Designing a minibinder against a VapC toxin

The target is a VapC family toxin from a type II toxin-antitoxin system of Pseudomonadota. Its binding site is largely helical, with hydrophobic side chains lying among lysine and arginines. Structures and binding outcomes here all come from prediction, and none has been measured.

Target sequence: MNFVLDASVALLWLVPGTNPAGVDYAGTILKALRDAQAVVPSLFALEVVNVAAKLESKGVVTEADVQRFIVLLGRLNIVTDHATSAHALGDTLNLARRYKLSAYDAAYELVYLYPGMR

Starting binder, 94 residues: DTAELVDEFRRAHPDAVPVYLAENAVLTVIGLASSSGDVEEFVIPADEVPGDPDRMTPDELLEVIESTPPWPLLMDLASSSPEEQARVARRLAR

Folding the sequences together gives this model.
């Protein structure tokens, strides 16, 4: 089974926060990746690394925490949807305009809706 | 399974001991650390760790590691075609 993984959910593995529902959800998704595959847009890795680096620079997490997190992501069943490449830029823009989404949110919607994913 | 990975690391590093490394509300990290400084790290969902990992004995930490289901990416790589294995390896490399 495939599902779309949001960068904000994956970042809970690095910094869970205090919301018990979020902690529970992040743990459930982590365990689900033993049997399922997460699909992400090409921007996922950049966003995750950018946020992780910012958290490290603020002292929220250590360099070792970030390194372990990056290694974890590389070992999990997370695959990038390459069908949302430059050919799909127009579709991303149109979706963002139609629903007043950021480019990031529109890219995630296209991963879910794009038939080539299947 | 994870027990097989532990056995492989310990054959190369017979003096390796399990050590608590880190945790947060979602996950715990336990390593197998050799005297040479080599460390193999294992990530365990926090709700699968029985009790407080920083108060566990080495034998208890080892049991936690060995009882944890392995992550499928390594198994997919071993069972995948050479082309797919190369694709996954490129994703793992910087």
């Amino acid at each position: 089974m495939n599902f779309v993984l949001d960068a904000s959910v994956a970042l809970l593995w690095l910094v869970p926060g205090t919301n018990p529902a979020g902690v529970d959800y992040a743990g459930t998704i982590l365990k689900a990746l033993r049997d399922a595959q997460a699909v992400v847009p090409s921007l996922f890795a950049l966003e995750v690394v950018n946020v992780a680096a910012k958290l490290e620079s603020k002292g929220v997490v250590t360099e070792a925490d970030v390194q372990r997190f990056i290694v974890l992501l590389g070992r999990l069943n997370i695959v990038t949807d390459h069908a949302t490449s430059a050919h799909a830029l127009g579709d991303t823009l149109n979706l963002a305009r139609r629903y007043k989404l950021s480019a990031y949110d529109a890219a995630y919607e296209l991963v879910y809706l794009y038939p080539g994913m299947r | 399974d994870t027990a097989e990975l532990v056995d492989e690391f310990r054959r190369a590093h017979p003096d390796a001991v399990p050590v608590y490394l880190a945790e947060n509300a979602v996950l715990t990290v336990i390593g197998l650390a050799s005297s040479s400084g080599d460390v193999e790290e294992f990530v365990i969902p926090a709700d699968e760790v029985p009790g407080d990992p920083d108060r566990m004995t080495p034998d208890e930490l080892l049991e936690v590691i060995e009882s944890t289901p392995p992550w499928p990416l390594l198994m997919d790589l071993a069972s995948s075609s050479p082309e797919e294995q190369a694709r996954v390896a490129r994703r793992l490399a910087r």

Each candidate carries mutations in the binder and is compared with the parent sequence, the best design up to that point.

1. D47E+R94A. Binder Asp47 forms a loop salt bridge with target Lys31, while Arg94 has no stable contact. The candidate is predicted to bind more weakly, and no reliable pose emerges. The longer glutamate may fit the bridge poorly, although losing Arg94 could also matter.

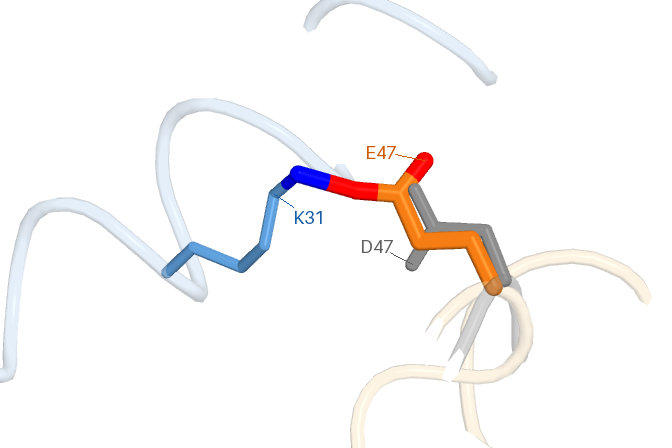
D47E beside target Lys31, with the old side chain gray, the new one orange and target residues blue. Throughout, dashed lines are the polar contacts of just the one model drawn; some don't hold up in repeat predictions, and the text doesn't count them.

2. N24A+E48W. In the binder's loops, Asn24 hydrogen-bonds to the backbone of target Trp13 and rests on Pro16, and Glu48 pairs with target Arg34. The mutations are predicted to be severely damaging, leaving the pose uncertain. Neither replacement can reproduce the original polar interaction, so either may be responsible.

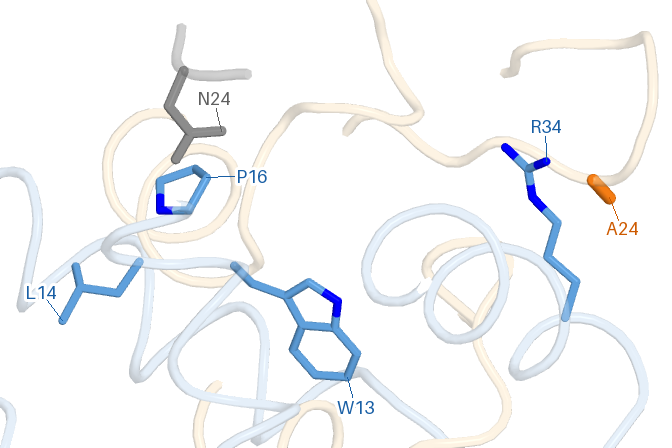
N24A overlaid on the parent pose, with target Trp13, Leu14, Pro16 and Arg34.

3. A12R+P69D. Helical Ala12 makes no lasting contact, and loop residue Pro69 lies against target Arg34. Predicted binding is much tighter, and this becomes the parent sequence. Arg12 stays off the interface, but Asp69 keeps the packing and adds a salt bridge and backbone hydrogen bond to Arg34. The pose shifts: binder Thr68 also hydrogen-bonds to Arg34, while binder Glu40 loses its bridge to target Arg75. Fuller engagement of Arg34 probably explains the gain.

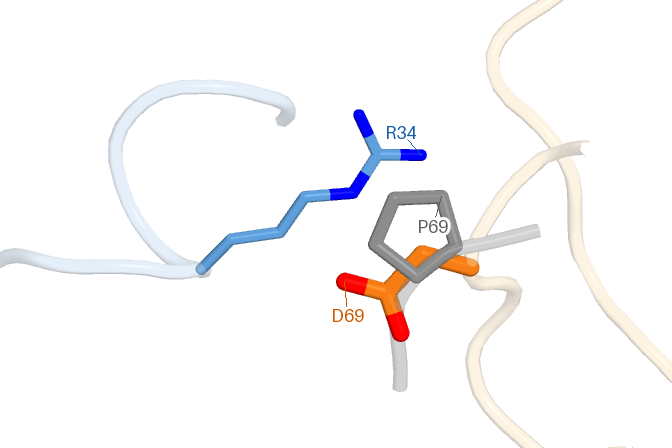
P69D beside target Arg34.

4. E41Q+E48K. Binder Glu41, on a strand, bridges to target Arg68; Glu48 bridges to target Arg34 and touches Lys31. The candidate is predicted to bind far more weakly. No dependable pose is found, plausibly because one acid is neutralized and the other reversed against a positive surface.

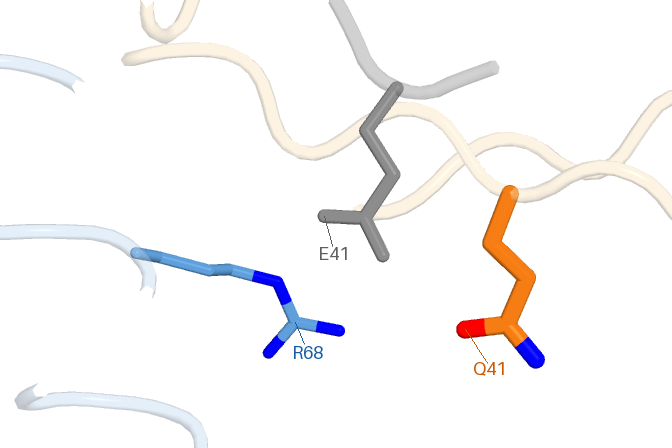
E41Q overlaid on the parent pose, with target Arg68.

5. D69L+L92M. Asp69 holds target Arg34, while Leu92, in the binder's last helix, has no persistent contact in this parent. Weaker binding is predicted. Leu69 retains the packing and backbone hydrogen bond, but the salt bridge goes, as does the bond from binder Thr68. Met92 reaches target Ile70, Leu73 and Gly74, apparently without making up the loss.

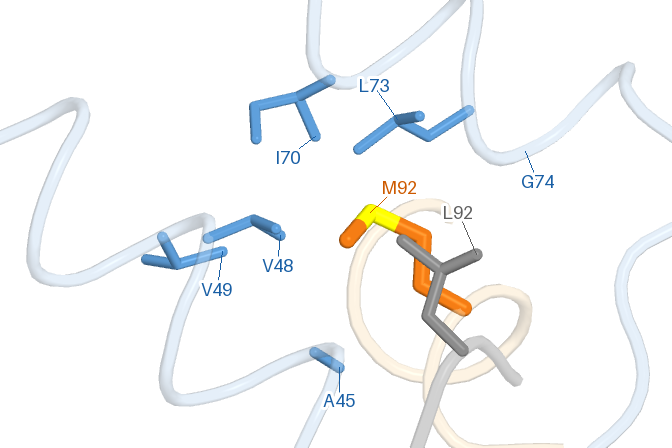
L92M with target Ala45, Val48, Val49, Ile70, Leu73 and Gly74.

6. E48D+L73D. Glu48 meets target Lys31 and Arg34, and the binder's strand residue Leu73 covers target Arg68, Val71 and Leu72. This pair is predicted to be highly damaging, and the pose is unresolved. Aspartate may be too short at position 48, and at 73 it would put a charge against hydrophobic side chains.

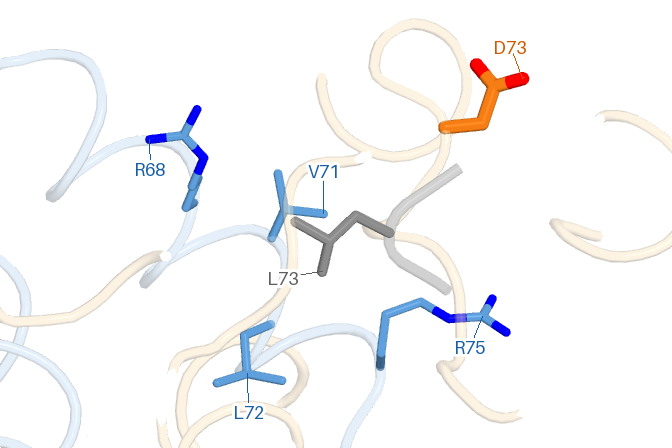
L73D overlaid on the parent pose, with target Arg68, Val71, Leu72 and Arg75.

7. N24Q+A93E. Asn24 sits by target Trp13 and Pro16; helical Ala93 has no regular partner. The candidate is predicted to bind much more weakly. Glu93 gains no partner, while Gln24 moves to target Leu14 and Asp65, hydrogen-bonding to the latter's backbone. The pose shifts, and binder Ala25 and Val26 lose packing. Together with candidate 2, this suggests that the loop needs both asparagine's amide and its length.

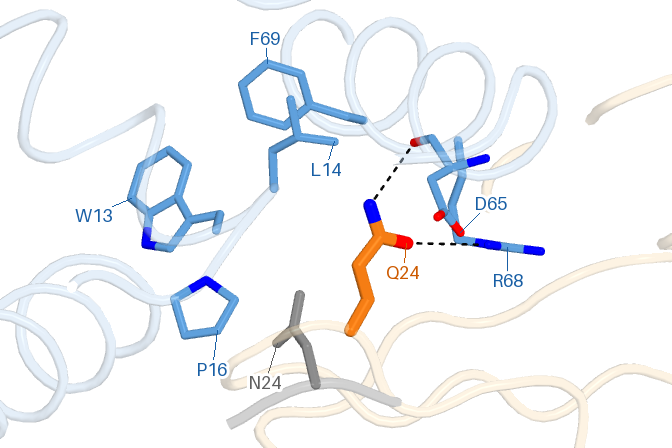
N24Q with target Trp13, Leu14, Pro16, Asp65, Arg68 and Phe69.

8. E48S+R94L. Glu48 pairs with target Arg34, and the terminal Arg94 holds no steady contact. Far weaker binding is predicted, with no trustworthy pose. Serine is short and uncharged, so loss of the salt bridge is a likely cause.

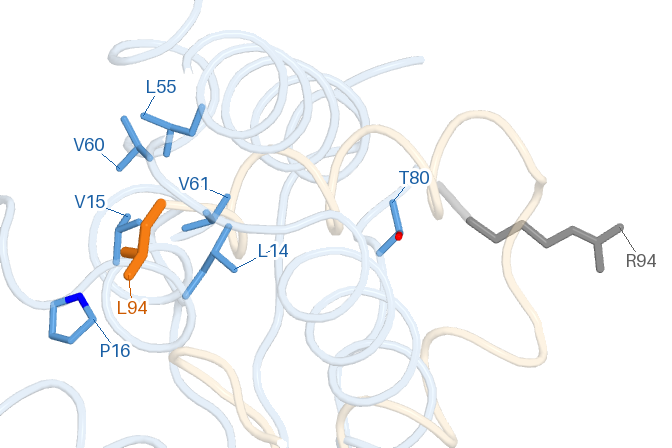
R94L overlaid on the parent pose, with target Leu14, Val15, Pro16, Leu55, Val60, Val61 and Thr80.

9. A25P+R55D. Binder Ala25 nestles against target Pro16 and Val23, while Arg55 lies in a loop without stable target contacts. The mutations are predicted to be tolerated, with about the same binding, and the parent is kept. Pro25 touches the same residues and Asp55 none, suggesting that either compact nonpolar residue suits position 25.

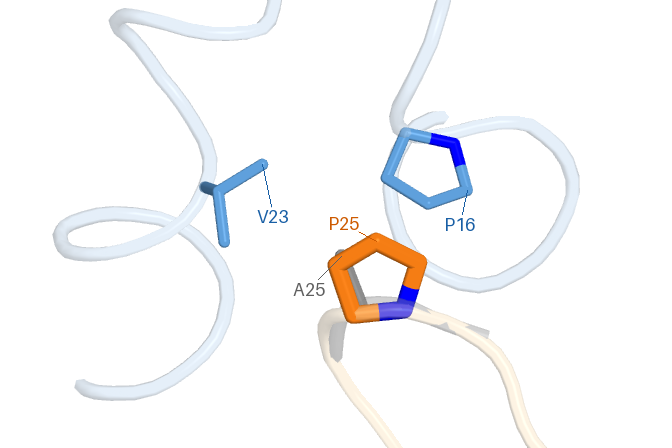
A25P with target Pro16 and Val23.

10. D59E+S80L. Neither helical Asp59 nor loop residue Ser80 touches the target consistently. The candidate is predicted to bind more tightly and becomes the parent sequence. Glu59 remains out of contact, and Leu80 only grazes target Ala64 and Arg68. Elsewhere, binder Leu27 regains target Leu30, and binder Pro72 and Leu73 settle against target Arg75, with Leu73 leaving Arg68. The benefit may be indirect, since the mutated residues' own contacts explain little.

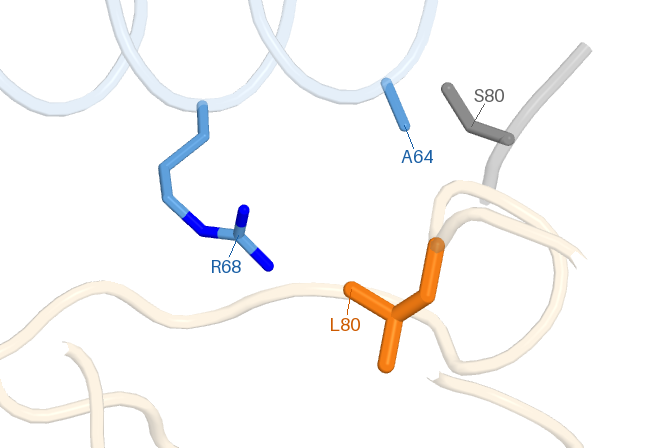
S80L with target Ala64 and Arg68, the old binder overlaid on the new pose.

11. A22E+D69Y. Strand residue Ala22 brushes target Arg68, and Asp69 bridges to target Arg34. The combination is predicted to be damaging. Glu22 gains a salt bridge to Arg68 but approaches the like charge of target Asp65. Tyr69 keeps the packing and backbone bond, yet the Arg34 salt bridge and binder Thr68's bond disappear. The echo of candidate 5 suggests that charge matters more than bulk at position 69.

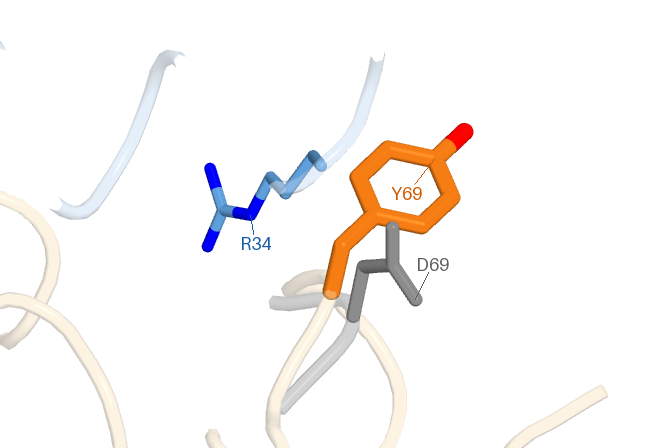
D69Y beside target Arg34.

12. L27K+E84R. Binder Leu27, on a strand, packs against target Trp13 and Leu30; helical Glu84 bridges to target Arg68 while lying near Asp65. Predicted binding is much weaker. Lys27 hydrogen-bonds to the Trp13 backbone and touches target Leu72 but gives up the original packing, and Arg84 makes no stable contact. Both lost hydrophobic cover and the lost bridge may contribute.

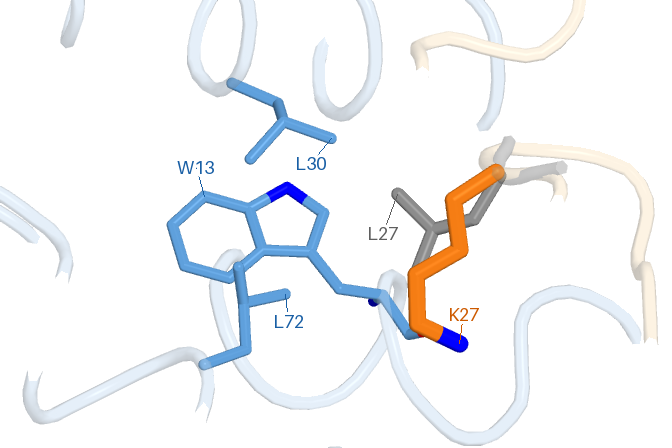
L27K with target Trp13, Leu30 and Leu72.

13. E48Q+L73K. Glu48 pairs with target Arg34, and binder Leu73 now lies on target Val71, Leu72 and Arg75. These mutations are predicted to be strongly damaging, and no convincing pose results. Glutamine preserves the size but not the charge at 48, while lysine, like aspartate earlier, probably suits the hydrophobic patch poorly.

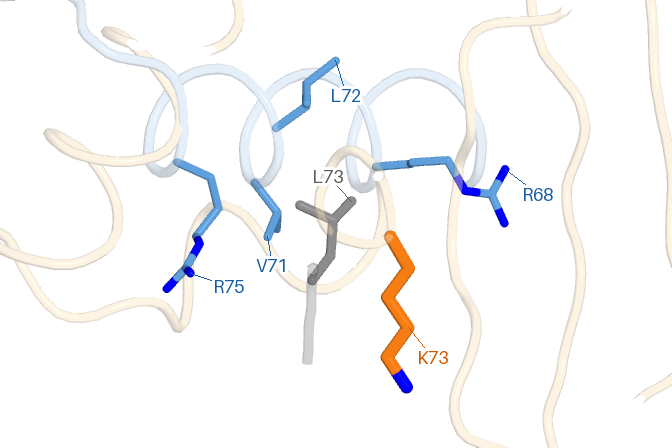
L73K overlaid on the parent pose, with target Arg68, Val71, Leu72 and Arg75.

14. V29T+E41K. Both strand residues meet target Arg68, Val29 by packing and Glu41 by a salt bridge. The candidate is predicted to bind more weakly. Thr29 preserves the packing, but Lys41 puts a positive charge beside the arginine, the likelier cause. A pose survives this reversal, hinting that E48K contributed to the heavier loss in candidate 4.

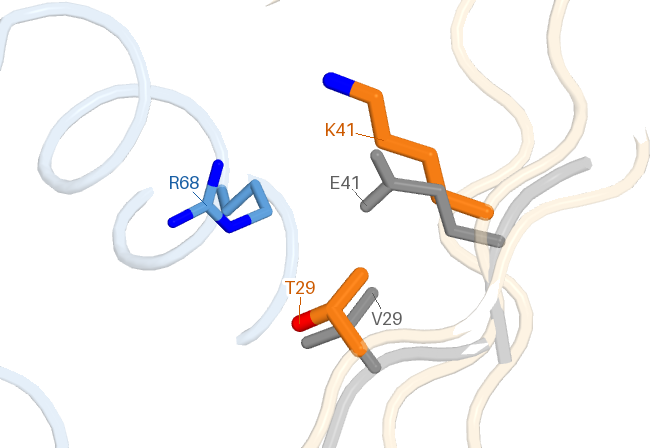
E41K and V29T beside target Arg68.

15. L21E+P45L. On the binder's strands, Leu21 just reaches target Arg68, and Pro45 fits against target Lys31 and Arg34. Much weaker binding is predicted, without a credible pose. Leucine may crowd the site or loosen the approach to the acidic loop, though Glu21 could instead disturb the fold.

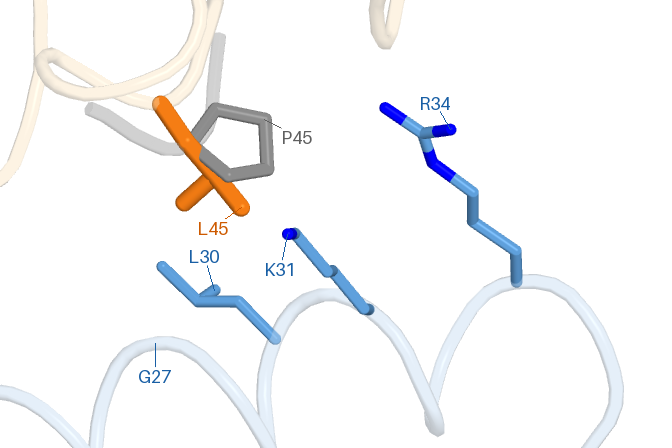
P45L with target Gly27, Leu30, Lys31 and Arg34.

16. M56Y+E66R. Loop residue Met56 and helical Glu66 have no sustained target contacts. Predicted binding is essentially unchanged, and the parent stays. Neither replacement engages the target, which probably explains the tolerance.

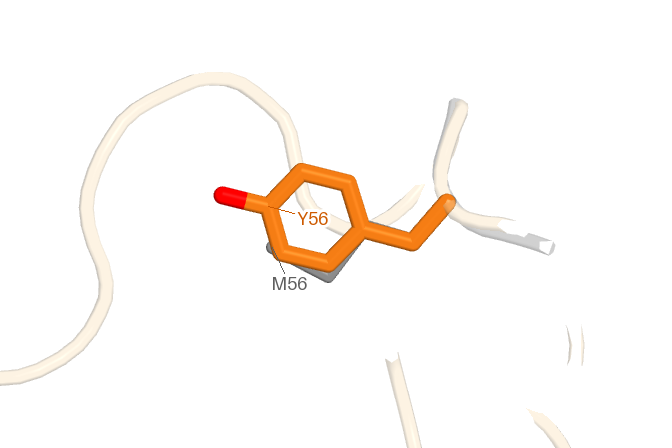
M56Y, with no target residue close enough to draw.

The best design is candidate 10, carrying A12R+D59E+P69D+S80L. It has a confidently modelled interface and is predicted to bind far more tightly than the starting binder.

Final sequence: DTAELVDEFRRRHPDAVPVYLAENAVLTVIGLASSSGDVEEFVIPADEVPGDPDRMTPEELLEVIESTDPWPLLMDLASLSPEEQARVARRLAR

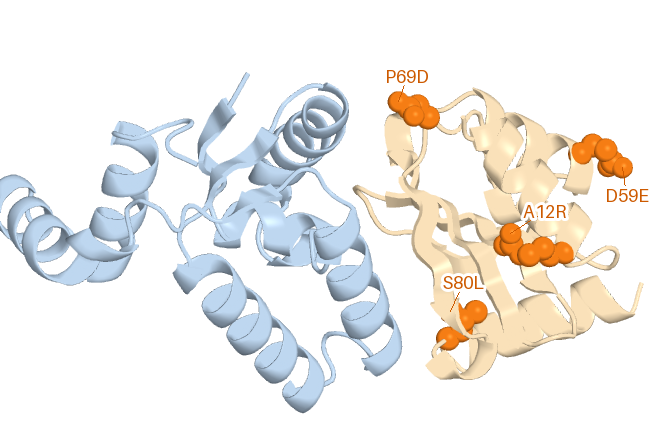
The final complex, with the target pale blue, the binder pale orange and side chains that differ from the start as orange spheres.

The predictions favor a binder that meets this target's positive charges with acids, although paired mutations make each position's role an inference. Target Arg34 appears central, engaging binder Glu48, Asp69 and, through a backbone hydrogen bond, Thr68. Every candidate replacing Glu48 is predicted to bind far more weakly, even the one using aspartate. Binder Asp47 serves target Lys31, while Glu41 and Glu84 serve target Arg68.

Between these charges, the predictions favor nonpolar packing: binder Leu27 on target Trp13 and Leu30, Trp71 on target Leu30, Leu72 and Leu76, and Leu73 on target Val71, Leu72 and Arg75. They also favor keeping binder Asn24 for the target's Trp13 backbone, alanine or proline at 25, and proline at 45. The changes to avoid are removing or resizing the interface acids, placing lysine opposite the arginines, and introducing charge at binder positions 27 or 73.